Scientist: The target is the BolA-like protein from Cryptosporidium: MNVQETIYERIFKSLNPTLLEVVDVSNCNCGYMFNIIIVSDCFSGKRILERQRLVNEAIGEIYNEIHSVTMKCYTCEEYSKSQNST

The starting binder is a nanobody, numbered sequentially along its chain: EVQLVESGGGLVQPGGSLRLSCAASGFTDDNYSMSWVRQAPGKGLEWIGRIFSSGSTIYNPSLKSLVTISRDNSKNTLYLQMNSLRAEDTATYYCAKGDSFYFSLYGYHGMDYWGQGTTVTVSS

Colleague: All structures and outcomes here come from a prediction model, not measurement, and real binding may differ.

Scientist: Do S100R, F101Y and L105P, in the binder's CDR3, weaken the interaction?

Colleague: No, the predicted interaction tightens. Ser100 has no steady contact, whereas Arg100 forms a salt bridge with target Glu21. Tyr101 keeps phenylalanine's packing against target Gln4, Glu5 and Tyr8 and its backbone hydrogen bond with Val22, and adds a hydrogen bond to Glu5. Pro105, lacking an amide hydrogen, gives up the backbone bond with target Thr18, and binder Ser104 and Tyr106 leave target Leu19. The new polar contacts may outweigh these losses, though no single substitution can be credited. All three enter the parent sequence.

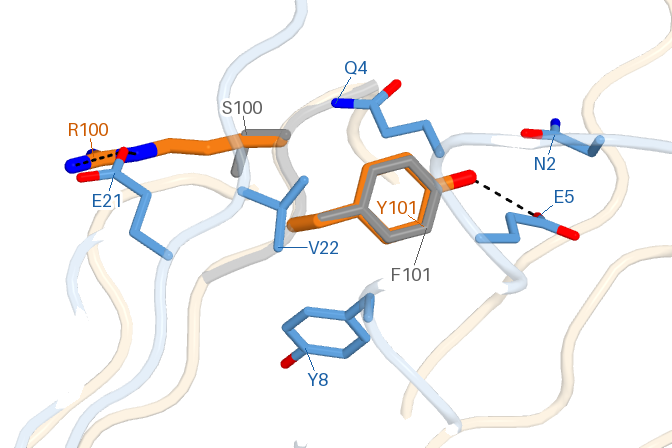
F101Y and S100R near target Gln4, Glu5, Tyr8 and Glu21, with old side chains gray, new ones orange and target residues blue. These views use one predicted model apiece and draw its polar contacts as dashes; the text follows the consensus of the predictions, so the two can differ.

Scientist: Are Y102I and S104D bad news for binding?

Colleague: Neither good nor bad, by prediction. Like the tyrosine, Ile102 touches target Glu21 and hydrogen-bonds to Tyr8 through its backbone, but it misses Leu19. Binder position 104 still only grazes target Thr18. The binder's Arg100 loses its salt bridge while its Phe103 gains contact with target Tyr8, perhaps an even trade. The parent sequence stays.

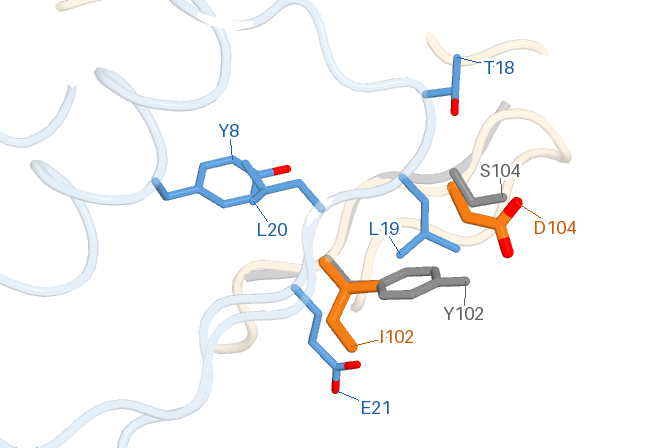
Y102I and S104D beside target Tyr8, Thr18, Leu19 and Glu21.

Scientist: Quick check on R100S, Y101F and F103I: gain, loss, or wash?

Colleague: A large predicted loss, with no reliable placement of the binder. The two reversions remove the groups that bond to target Glu21 and Glu5, and F103I removes a ring lying against target Phe12 and Thr18. The starting binder docks with Ser100 and Phe101, which casts suspicion on Ile103.

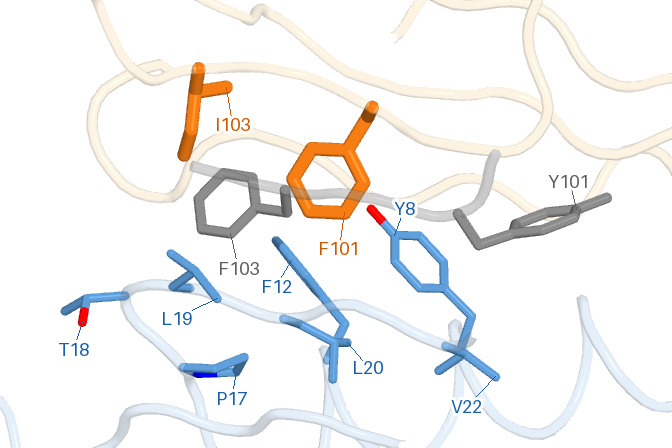
Y101F and F103I laid onto the parent's pose, near target Tyr8, Phe12, Thr18 and Leu20.

Scientist: Would F52R and I58D, in CDR2, tighten or loosen the grip on the target?

Colleague: Loosen it greatly, the model suggests, and no convincing complex emerges. Binder Phe52 rests on target Glu5, Tyr8 and Glu9, and binder Ile58 on target Tyr8, Phe12 and Lys13. The new charges look complementary to this helix, but its rings and side-chain carbons probably need nonpolar cover.

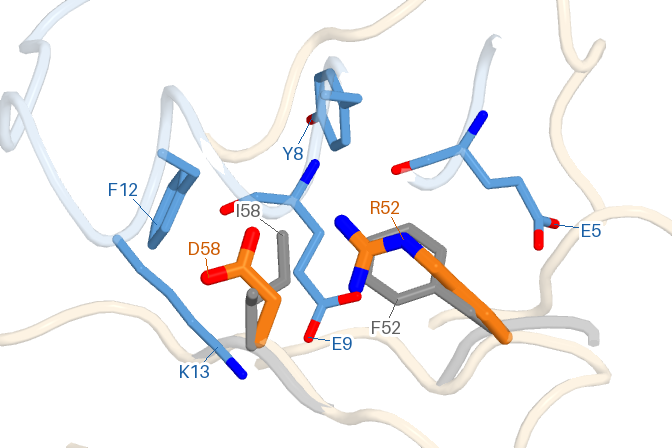
F52R and I58D laid onto the parent's pose, facing target Glu5, Tyr8, Glu9, Phe12 and Lys13.

Scientist: Do I58L and Y102E weaken the interaction?

Colleague: Yes, it is predicted to weaken sharply. Leu58 keeps isoleucine's packing partners, but Glu102 puts a negative charge beside target Glu21, where the neutral tyrosine sat. Binder Ser56 and Thr57 also lose their hydrogen bonds to target Lys13. Both charge repulsion and leucine's different branching could contribute.

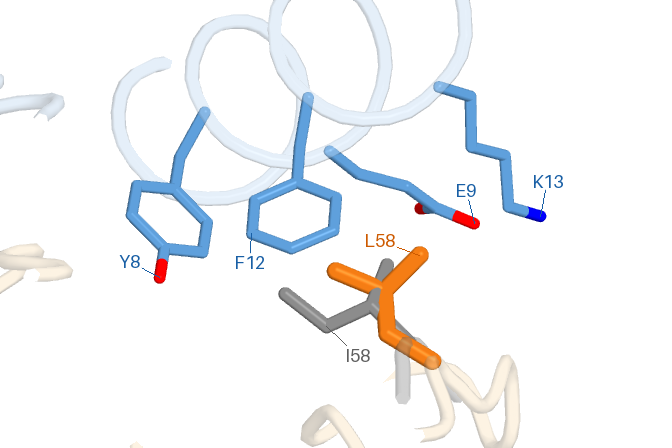
I58L among target Tyr8, Glu9, Phe12 and Lys13.

Scientist: Are Y101F and F103I bad news if Arg100 stays?

Colleague: Yes, very bad news for predicted binding. The binder shifts, and Phe101 retains only target Tyr8. Ile103 loses the ring's packing, and its backbone pairs with target Thr18 instead of Leu20. Hydrogen bonds to target Lys13 and Tyr8 disappear too. Binder Phe103 may hold the loop in register along the target strand.

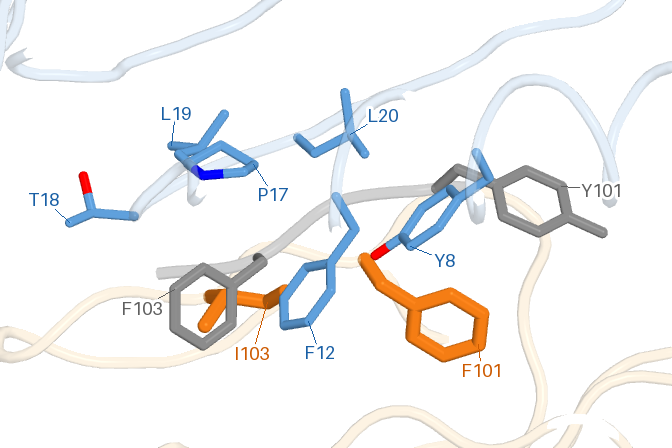
Y101F and F103I near target Tyr8, Phe12, Thr18 and Leu20, with the old binder laid onto the new pose.

Scientist: G98S with S104D, in CDR3: gain, loss, or wash?

Colleague: A predicted gain. Asp104 settles against target Leu19, where serine only brushed Thr18. Binder position 98 has no steady contact before or after, though replacing glycine may stiffen the loop. S104D brought no net gain alongside Y102I, so the credit belongs to the pair, and both join the parent sequence.

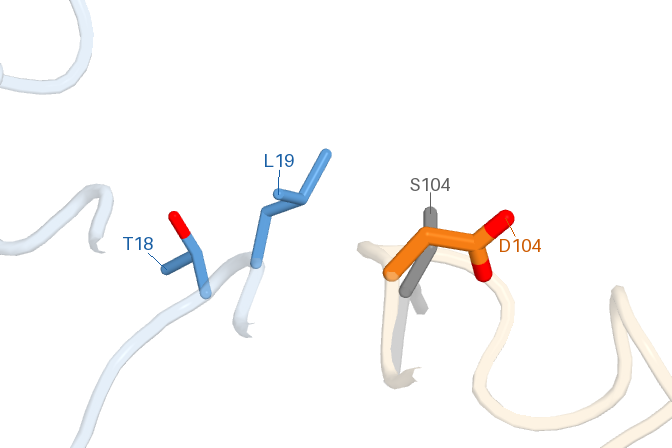
S104D beside target Thr18 and Leu19.

Scientist: Would N31D in CDR1 and S53T in CDR2 tighten or loosen the grip?

Colleague: Loosen it, in the model. Asp31 skims target Asn2, where asparagine skimmed Glu5. Thr53 keeps serine's backbone bond to target Glu5 and adds packing and a side-chain hydrogen bond there, but binder Tyr101 loses its own bond to that glutamate. That exchange, or extra negative charge near an acidic helix, may be the cost.

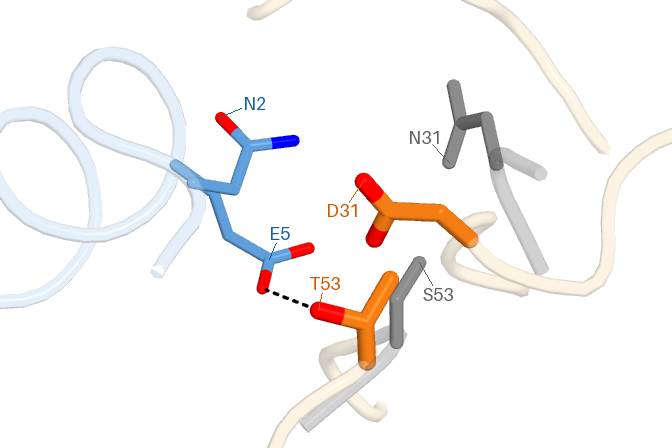
S53T and N31D near target Asn2 and Glu5.

Scientist: Do N31D and S53T together with Y106D weaken the interaction?

Colleague: Yes, the expected weakening is large. Thr53 again adds a hydrogen bond to target Glu5, and Asp31 has no lasting contact. The drop exceeds the previous design's, implicating Y106D, yet neither residue at binder position 106 steadily touches the target. The contacts don't explain it.

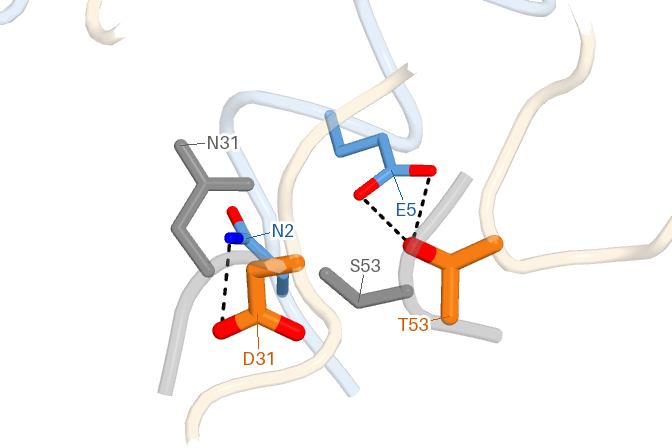
S53T and N31D with target Asn2 and Glu5.

Scientist: Are D99S and Y102I bad news for binding?

Colleague: Yes, predicted binding worsens. Ile102 preserves the contacts with target Tyr8 and Glu21, and neither Asp99 nor Ser99 has a steady target partner. Since Y102I was tolerated in an earlier pairing, Asp99 may support the shape of CDR3, though that is an inference.

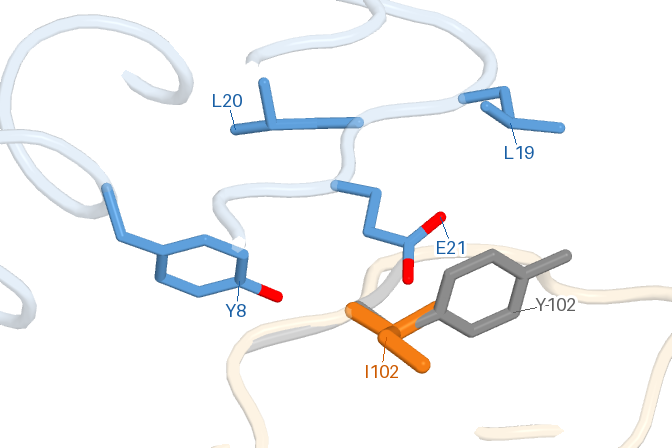
Y102I near target Tyr8, Leu19, Leu20 and Glu21.

Scientist: Quick check on D29S, S53T and D99S: gain, loss, or wash?

Colleague: A heavy computed loss, without a trustworthy binding mode. Of the replaced residues, only Ser53 steadily contacts the target, through its backbone bond to Glu5. The aspartates in CDR1 and CDR3 might help organize their loops, but the effects can't be separated.

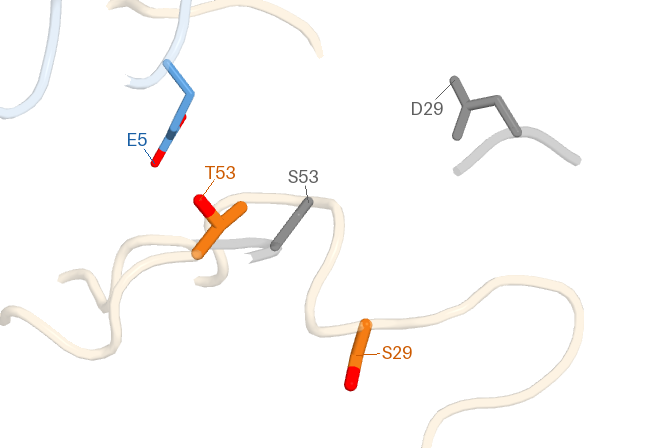
S53T and D29S with target Glu5.

Scientist: Would F52M and D104I tighten or loosen the grip?

Colleague: They are expected to loosen it severely, leaving the binder's position uncertain. Methionine is nonpolar but lacks the flat, rigid face that binder Phe52 lays across target Glu5, Tyr8 and Glu9. Isoleucine also puts a branched hydrophobe in place of the aspartate against target Leu19. Either could be responsible.

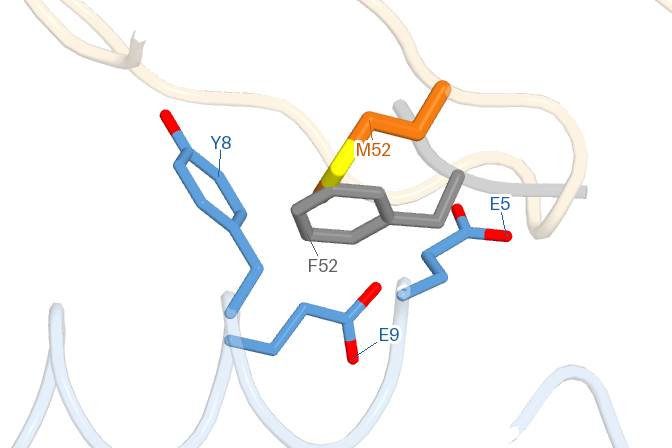
F52M facing target Glu5, Tyr8 and Glu9.

Scientist: Do Y102L and F103V weaken the interaction?

Colleague: Yes, drastically in the prediction, which finds no dependable docking. In the parent sequence, Tyr102 lies against target Glu21, and Phe103 spans target Tyr8, Phe12 and Thr18. Both binder rings go, and valine is probably too short to reach from strand to helix.

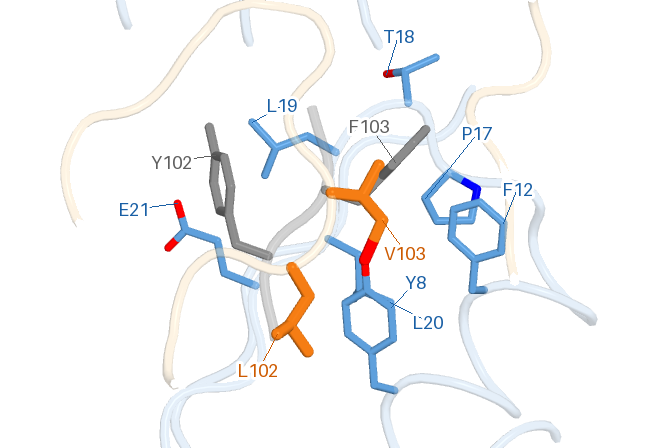
F103V and Y102L near target Tyr8, Phe12, Thr18 and Glu21.

Scientist: Is combining S53T, D99S and Y102I bad news?

Colleague: Yes, modelled binding is far worse. Ser99 and Ile102 leave their positions' contacts unchanged, but Thr53 loses the backbone bond to target Glu5. Binder Phe52 leaves target Glu9, and binder Ser56 and Tyr101 lose bonds to target Lys13 and Glu5, respectively. New bonds from binder Asn31 and Ser54 to target Asn2 and Glu5 apparently don't compensate. D99S and Y102I alone cost less, so threonine's extra methyl may unsettle CDR2 here.

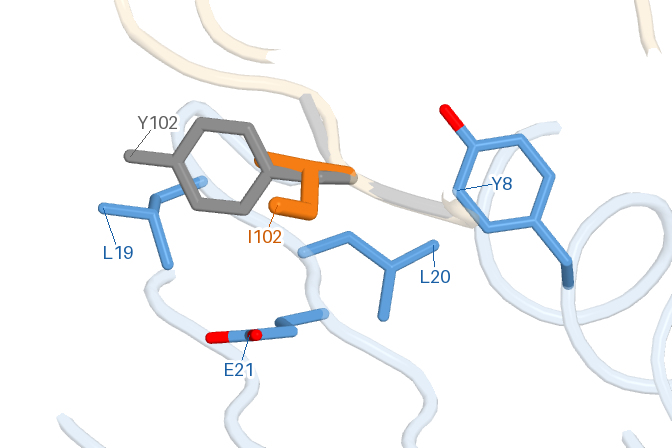
Y102I beside target Tyr8, Leu19, Leu20 and Glu21.

Scientist: Y102M with F103V: gain, loss, or wash?

Colleague: A large loss, as modelled. Met102 still touches target Glu21 but drops the backbone bond to Tyr8. Val103 keeps its backbone pairing with target Leu20 yet loses the packing against Tyr8, Phe12 and Thr18, and binder Ser56 lets go of target Lys13. Backbone pairing seems insufficient without the ring.

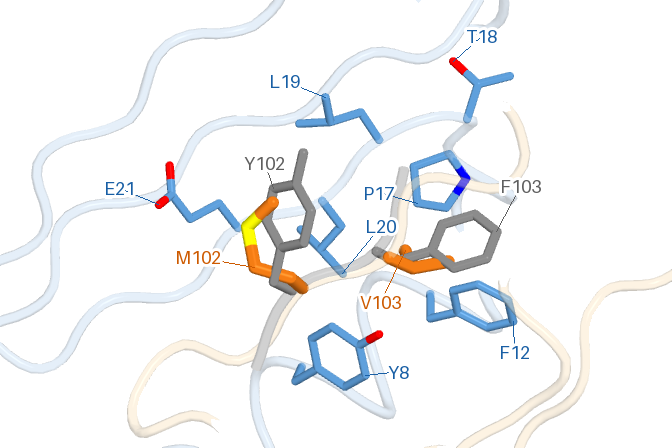
F103V and Y102M among target Tyr8, Phe12, Thr18, Leu20 and Glu21.

Scientist: Would S56T, Y102L and F103L tighten or loosen the grip?

Colleague: Loosen it greatly, by prediction, with no credible bound arrangement. Threonine may crowd the spot where binder Ser56 hydrogen-bonds to target Glu9 and Lys13. Leucine at binder position 103 is longer than valine but still offers no ring to target Tyr8 and Phe12. With Tyr102 also replaced, the cause is unresolved.

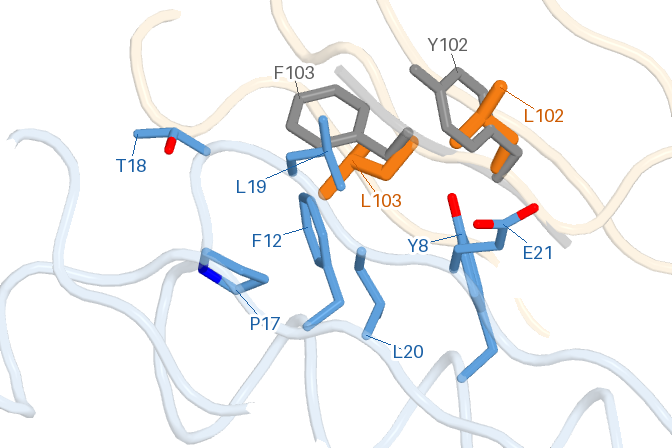
F103L and Y102L near target Tyr8, Phe12, Thr18 and Glu21.

Scientist: Do S53Y, Y101E and Y102R weaken the interaction?

Colleague: Yes, the computed interaction is far weaker, and the binder cannot be placed with confidence. Arg102 could in principle pair with target Glu21. However, Glu101 replaces a ring nestled against target Gln4, Glu5 and Tyr8 with a potentially repelling charge, and Tyr53 may be too bulky for serine's place beside target Glu5.

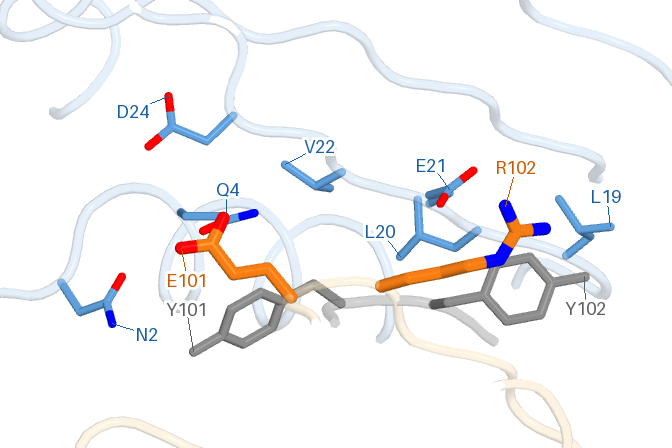
Y101E and Y102R laid onto the parent's pose, near target Gln4, Glu21, Val22 and Asp24.

Scientist: Which design is best overall?

Colleague: The one carrying G98S, S100R, F101Y, S104D and L105P: EVQLVESGGGLVQPGGSLRLSCAASGFTDDNYSMSWVRQAPGKGLEWIGRIFSSGSTIYNPSLKSLVTISRDNSKNTLYLQMNSLRAEDTATYYCAKSDRYYFDPYGYHGMDYWGQGTTVTVSS

It is predicted to bind far better than the starting nanobody, with moderate confidence in its interface.

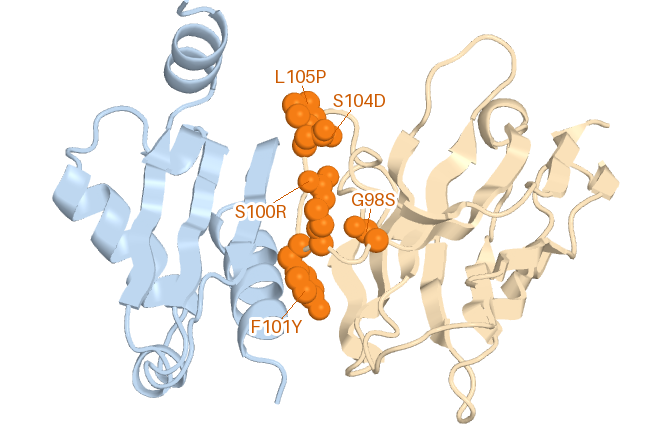
The final complex, with the target pale blue, the binder pale orange and side chains that differ from the start as orange spheres.

Scientist: What does this target want from a binder?

Colleague: The predictions favor aromatic and nonpolar cover for the target helix around Tyr8 and Phe12, supplied by binder Trp47, Phe52, Ile58, Tyr101 and Phe103. The last two also pair their backbones with the target strand, at Val22 and Leu20. Small polar binder residues suit the helix's charged groups: Ser53 bonds to target Glu5, Ser56 to target Glu9 and Lys13, and the Thr57 backbone to that same lysine. Binder Tyr102 and Asp104 rest on target Glu21 and Leu19. Arg100 arrives with an improvement, but its salt bridge is absent from the final interface.

The predictions disfavor designs that replace the binder's Phe52 or Phe103, enlarge Ser53, or put charges at positions 52, 58, 101 or 102, although all of these come with other substitutions. They also favor keeping binder Asp99 and Tyr106, which appear to matter even without steady contact with the target.